Interviewer: The target is the archaeal tRNA(fMet)-specific endonuclease VapC.

Target sequence: MRSYIVDTYAWVSYFEGKKEFKEAIEENELYTPSIVLAEFSRILVRKRIPQDKRSKTLGFVRKRSLILSLDETNAVKAGEIAEKEGLHLIDGIIYSYVDEDVWLLTGDKHFMNKPFVNLIEGSNAT

Starting minibinder: MSSAEVAKKYADEIFDSISDAAGGAGVFKYFENKDLLSPEEVRDIIAKILANSSDEDFERLLEKVSTSPNLEAIRALLEELKAEQ

The two are predicted to dock like this:
């Protein structure tokens, strides 16, 4: 059992049925940055998922994981981290929560070679 | 009715029950495309979800469908697809 920060890529991959993401999400402790809920909500609308299914999906995320807020002090630090790490702002906010004990679970290659990241790379698995 | 025809006919109920029983891993393939999927494609999506499900999650799924007026057809389909895995 591990503790993961789960990004939008990882949640989308879970609901798409990608096996490695399903296993990681179901077997471990999860933290979801609140900004991920915003990104995921946009993606659900873009995917034309009906409103009742969008609510169930976001409800599962909120029940399965601990939602991490972004307060004023941590927002400033996250912006600094984004710039220092060469990340787009949203990715920097997400990355600001990781440490040696709580790793980022993602498939986004922008995090390649960054410390404390479990990067599940493009699988051609069915 | 074939298993594919049962899968397509009761798909909305089956995928809702999967979501309620086990968090919904894999259901986007159905909900994004439901009007475009053949009966065989719907069955194959269900089969893949069941192949990746624990026995505990499968029992919760059977529990969720137990109050359905379509229980006999749905249960037969789910047990057939689970046994094929």
């Amino acid at each position: 059992m591990r503790s993961y920060i789960v990004d939008t890529y990882a949640w989308v991959s879970y609901f798409e049925g990608k096996k490695e993401f399903k296993e990681a999400i179901e077997e471990n402790e999860l933290y979801t940055p609140s900004i991920v809920l915003a990104e995921f909500s946009r993606i659900l609308v873009r995917k034309r998922i009906p409103q009742d299914k969008r609510s169930k999906t976001l409800g599962f995320v909120r029940k399965r994981s601990l939602i991490l807020s972004l307060d004023e002090t941590n927002a400033v630090k996250a912006g600094e981290i984004a710039e220092k790490e060469g990340l787009h702002l949203i990715d920097g906010i997400i990355y600001s929560y990781v440490d040696e004990d709580v790793w980022l679970l993602t498939g986004d290659k922008h995090f390649m070679n960054k410390p404390f990241v479990n990067l599940i790379e493009g699988s051609n698995a069915t | 009715m074939s298993s594919a025809e049962v899968a397509k006919k009761y798909a909305d109920e089956i995928f809702d029950s999967i979501s309620d029983a086990a968090g919904g891993a894999g259901v986007f393939k159905y909900f994004e495309n439901k009007d475009l999927l053949s009966p065989e494609e719907v069955r194959d999506i269900i089969a893949k979800i069941l192949a990746n499900s624990s026995d505990e999650d499968f029992e919760r799924l059977l529990e969720k469908v137990s109050t359905s007026p379509n229980l006999e057809a749905i249960r037969a389909l789910l047990e057939e697809l689970k046994a094929e895995q």

Designer: All structures and effects on binding here are computed predictions, not measurements.

Interviewer: The first round is G24F, at a loop glycine that only grazes target Y14 and F15. How would it fare against the starting design?

Designer: It is predicted to be far worse, and the binder has no reliable placement. The loop may need glycine's flexibility or lack room for a ring. The start remains the incumbent.

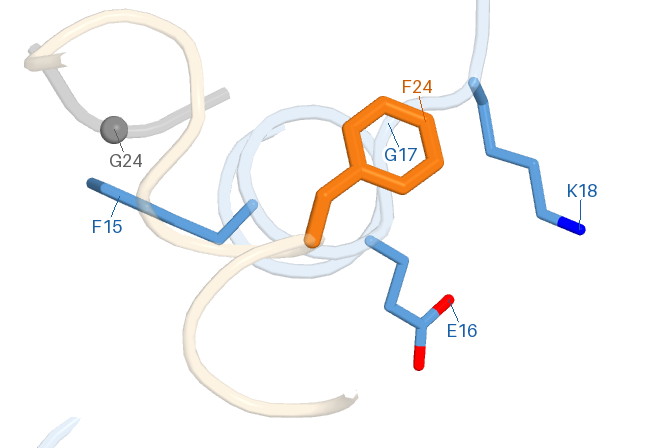
G24F laid onto the earlier pose near target F15, E16, G17 and K18, with the old side chain gray, the new one orange and target residues blue. Here and below, any dashes link polar atoms that lie close in one sampled model; the text counts only contacts that most of the models share.

Interviewer: In the same loop, A25 rests against target Y14 and K22. Would A25S mature affinity?

Designer: Yes, predicted affinity improves, making this the incumbent. Serine keeps both contacts and hydrogen-bonds to the backbone of target Y14. That may outweigh the loss of binder G26's backbone bond to the same residue.

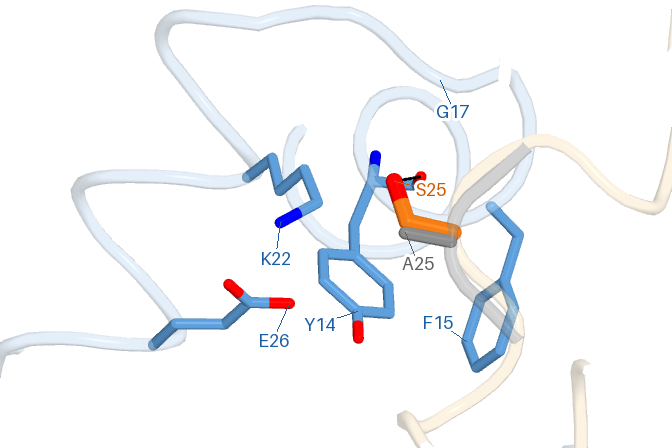
A25S beside target Y14, F15 and K22.

Interviewer: S19, in the binder's first helix, has no steady target contact. Is S19L an improvement or a liability?

Designer: A large predicted improvement, so it joins A25S in the incumbent. Leucine lies against target K56 and F60, probably burying nonpolar surface that serine cannot cover. Binder D16 also settles against target K56, and binder G24's backbone bonds to target Y14, although binder D20 loses its salt bridge to target K56.

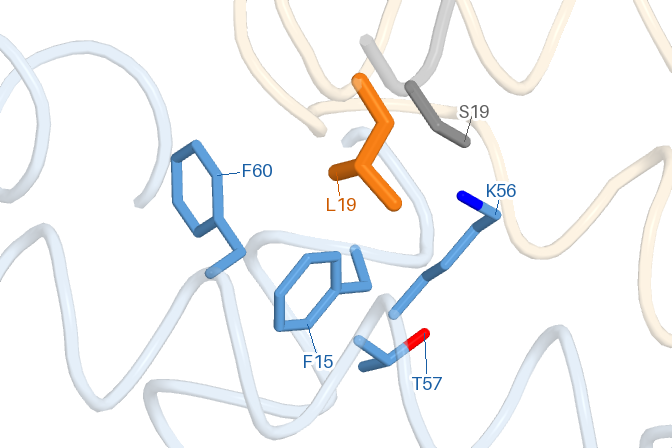
S19L with target F15, K56, T57 and F60.

Interviewer: F28, in the binder's second helix, nestles among target F15, E16, F40, L44, K47, I49 and T57. Would F28L make a stronger or weaker binder?

Designer: Much weaker, by prediction, so F28 stays. Leucine keeps the backbone bond to target F15 but no longer reaches target F40, L44, K47 or T57. It seems too small for this largely hydrophobic pocket.

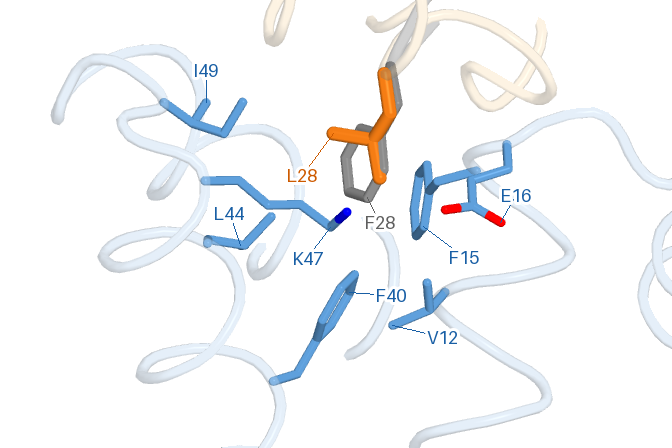
F28L among target F15, F40, L44, K47 and I49.

Interviewer: Binder D16 forms a salt bridge with target K53 and leans on target K56. How would D16Q compare with the incumbent?

Designer: It is expected to do far worse and is dropped. No dependable binding arrangement emerges. Glutamine is neutral, which suggests that negative charge matters beside these lysines.

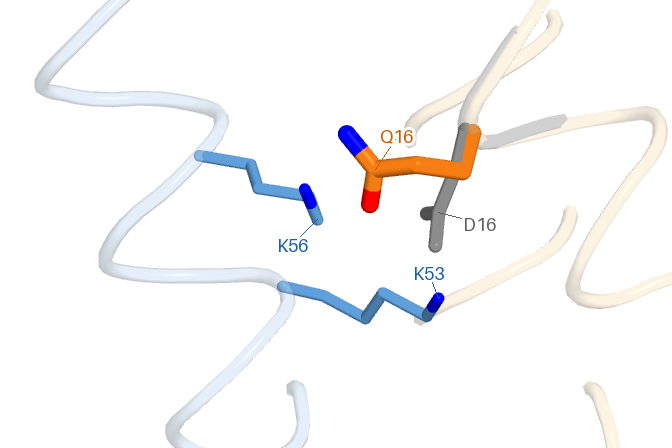
D16Q laid onto the earlier pose, beside target K53 and K56.

Interviewer: Binder G24 now bonds through its backbone to target Y14. Would G24F raise affinity in this setting?

Designer: No, predicted affinity erodes sharply, and glycine stays. The binder's position is again uncertain, so the loop appears to resist this bulky replacement in both backgrounds.

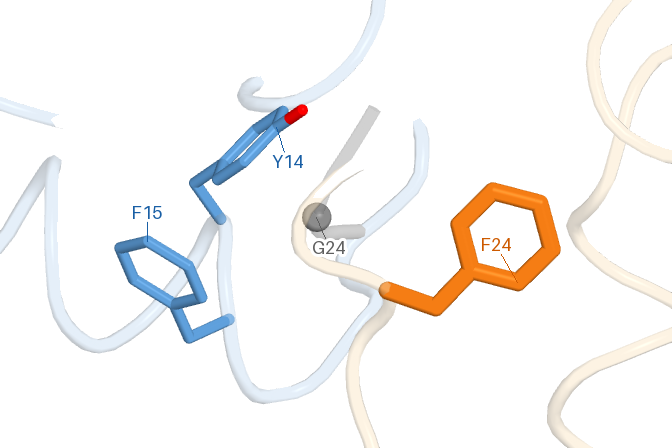
G24F with target Y14 and F15.

Interviewer: D12, in the binder's first helix, just brushes target K53. Does D12W help binding or hinder it?

Designer: It is a major predicted liability and is not kept. Tryptophan contacts target P50 and K53, but binder L19, G24 and F31 lose their respective contacts with target F60, Y14 and I49. The ring may shift the binder off better interactions.

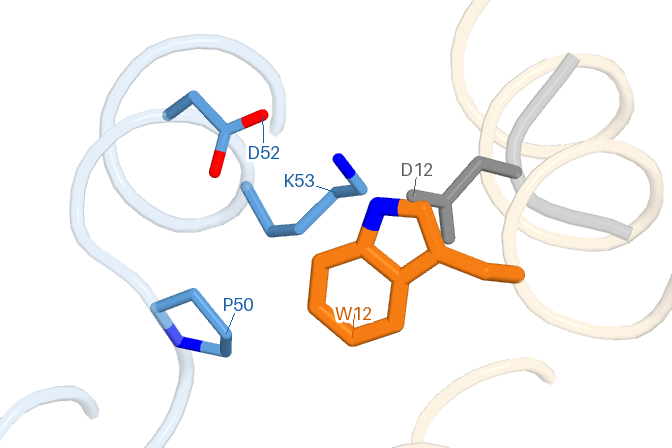
D12W near target P50, D52 and K53.

Interviewer: D16W replaces the binder aspartate that pairs with target K53 and touches target K56. Stronger or weaker?

Designer: Far weaker in the prediction, leaving the incumbent unchanged. The complex cannot be modelled with confidence. Both a polar and an aromatic replacement fare badly, consistent with a need for the charge.

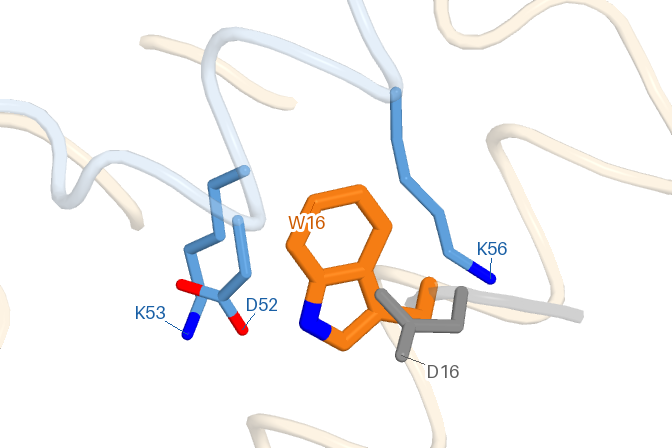
D16W near target D52, K53 and K56.

Interviewer: Next is S25A/F31W. Binder S25 hydrogen-bonds to target Y14 and touches it and K22, while F31, in the binder's second helix, meets target I49 and K53. How would the pair fare?

Designer: It is predicted to be better, so the incumbent now carries S19L/F31W, with alanine restored at 25. That alanine keeps the packing without serine's hydrogen bonds, and W31 lies against target K53 alone. A broad ring may suit lysine's long side chain, but the contacts don't explain the gain, and neither mutation can be credited separately.

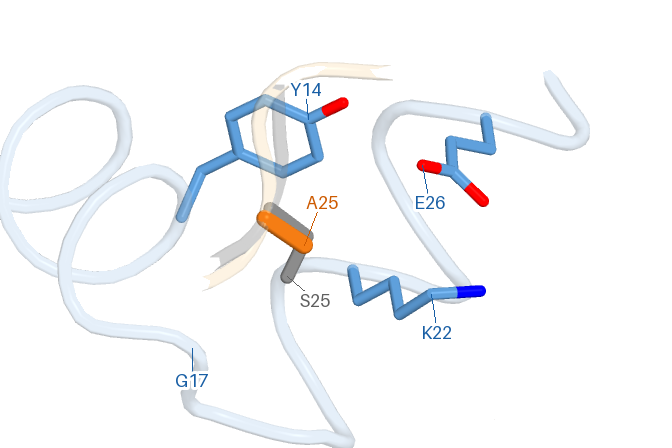
S25A beside target Y14, G17, K22 and E26.

Interviewer: The binder's loop residue G26 shares a backbone hydrogen bond with target F15. Would G26Y count as affinity-maturing?

Designer: No, computed affinity falls steeply, so it is set aside. Tyrosine keeps that bond and reaches target G17 and K22, but binder N52 loses its backbone bond to that lysine. The ring may crowd the neighbouring contact.

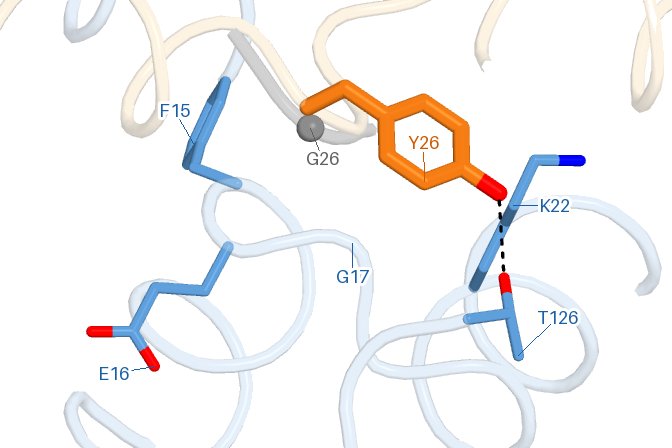
G26Y with target F15, G17 and K22.

Interviewer: Binder A25 sits against target Y14 and K22. Is A25I a benefit or a liability?

Designer: A severe liability, as modelled, and alanine stays. Isoleucine touches target G17 and K22 but leaves Y14, while binder G24 and L19 lose their hold on target Y14 and F60. A branched side chain probably keeps the loop from seating closely.

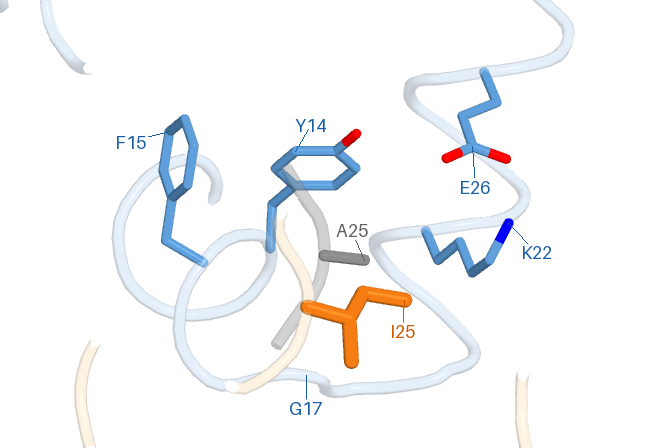
A25I beside target Y14, G17 and K22.

Interviewer: G23, also in the binder's loop, makes only glancing contact with target Y14, E26 and F60. Would G23W bind more strongly or more weakly?

Designer: Much more weakly, the prediction says, so the incumbent holds. Tryptophan rests on target Y14, but binder G24 loses its bond there and binder L19 parts from target F60. Gains elsewhere, including a salt bridge from binder D57 to target K22, apparently cannot compensate.

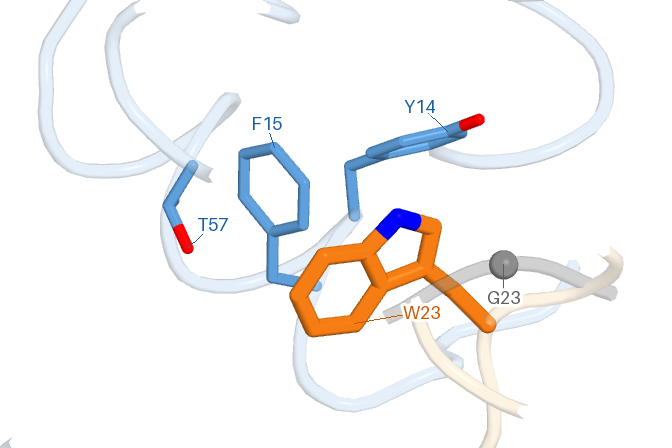
G23W near target Y14, F15 and T57, with the old binder laid onto the new pose.

Interviewer: V27, in the binder's second helix, bonds backbone to backbone with target F15. How would V27W do relative to the incumbent?

Designer: It is predicted to be worse, so valine stays. Tryptophan retains the bond, presses against target F15, K53 and K56, and hydrogen-bonds to target T57. These added contacts don't explain the decline.

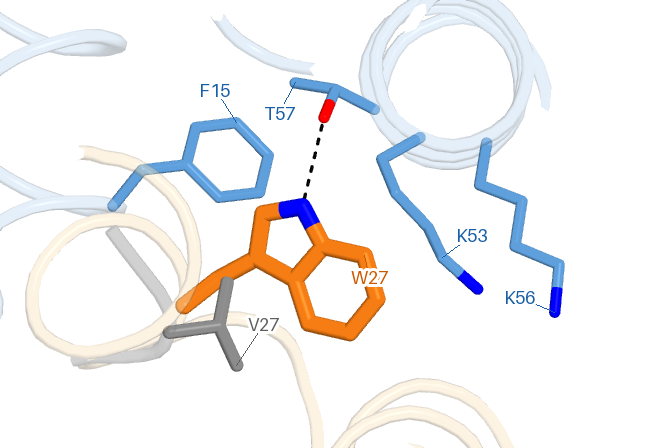
V27W among target F15, K53, K56 and T57.

Interviewer: Would A25Q, at the binder alanine touching target Y14 and K22, mature affinity?

Designer: No, expected affinity drops greatly, and the mutation is discarded. Glutamine touches the same residues, so the contacts offer no explanation. Taken with isoleucine, it suggests a size limit that alanine and serine satisfy.

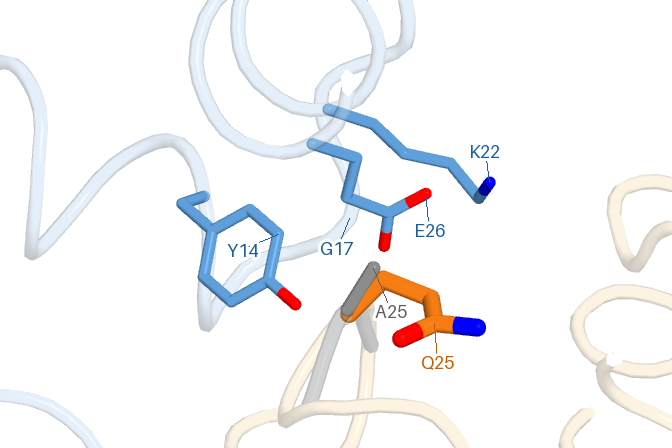
A25Q beside target Y14, G17, K22 and E26.

Interviewer: With W31 present, binder F28 still occupies the pocket around target F15, F40 and L44. Does F28L help or hurt here?

Designer: It hurts predicted binding, plainly though less than before, and is not kept. Leucine holds the backbone bond, but its packing shrinks to target F15 and I49, again suggesting an underfilled pocket.

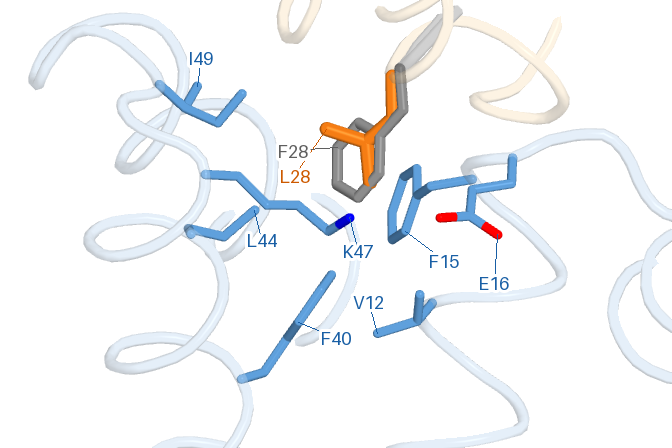
F28L with target F15, E16, F40, L44 and I49.

Interviewer: Binder L19 contacts target K56 and F60, and in this incumbent binder D20 has a salt bridge to that lysine. Would L19T/D20L be stronger or weaker?

Designer: Far weaker, by prediction, so neither mutation carries forward. Threonine only skims target K56 and F60, and L20 finds no lasting partner. Lost packing and lost charge pairing could both contribute, but this round cannot separate them.

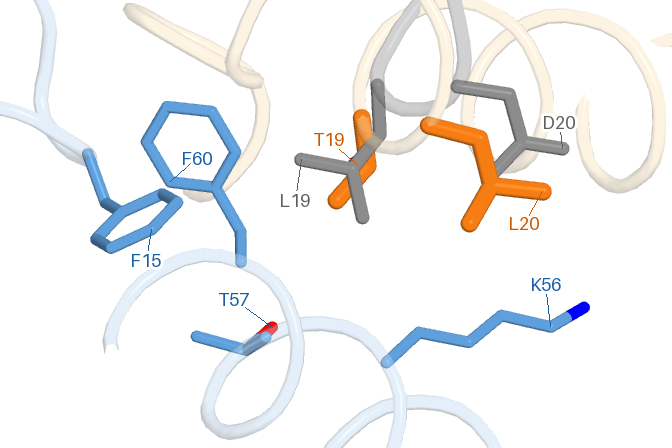
L19T/D20L near target F15, K56, T57 and F60.

Interviewer: Binder G23 lightly touches target Y14, E26 and F60, and binder A25 rests on target Y14 and K22. How would G23Y/A25I fare?

Designer: It is predicted to be far worse, and the incumbent stands. No trustworthy placement emerges, perhaps because the loop is overcrowded. A25I does badly alone, so tyrosine's share is unknown.

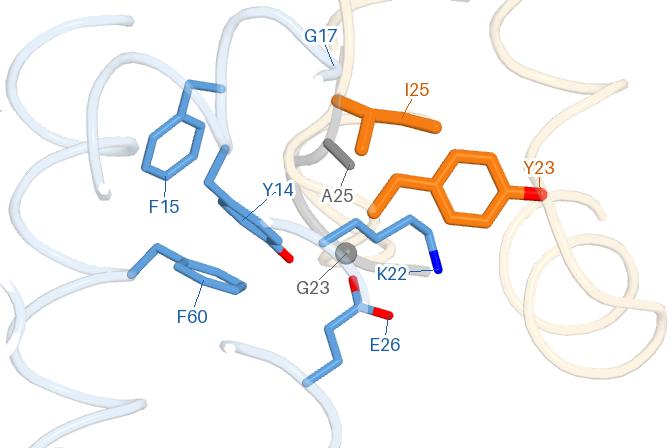
G23Y/A25I with target Y14, K22, E26 and F60.

Interviewer: Which design is best overall?

Designer: The one carrying S19L/F31W. It is predicted to bind far better than the start, with a confidently modelled interface.

Final sequence: MSSAEVAKKYADEIFDSILDAAGGAGVFKYWENKDLLSPEEVRDIIAKILANSSDEDFERLLEKVSTSPNLEAIRALLEELKAEQ

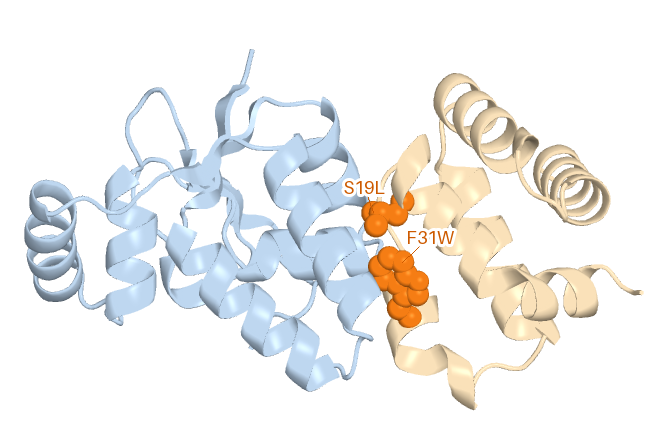
The whole final complex, with the target pale blue, the binder pale orange and the S19L/F31W side chains as orange spheres.

Interviewer: What does this target want from a binder?

Designer: The predictions favor phenylalanine at binder position 28, filling the pocket around target F15, F40, L44 and I49, and leucine at 19, against target K56 and F60. They also favor aspartate at 16, paired with target K53. Binder D20 and E32 form salt bridges with target K56 and K47, and binder W31 rests on target K53, though none of those is tested alone.

In the binder's loop, they favor glycine at 23, 24 and 26 and a small residue, alanine or serine, at 25, probably so that the backbone can hydrogen-bond to target Y14 and F15. They argue against enlarging that loop, placing tryptophan at 12 or 27, shrinking the side chain at 28, or removing the charge at 16.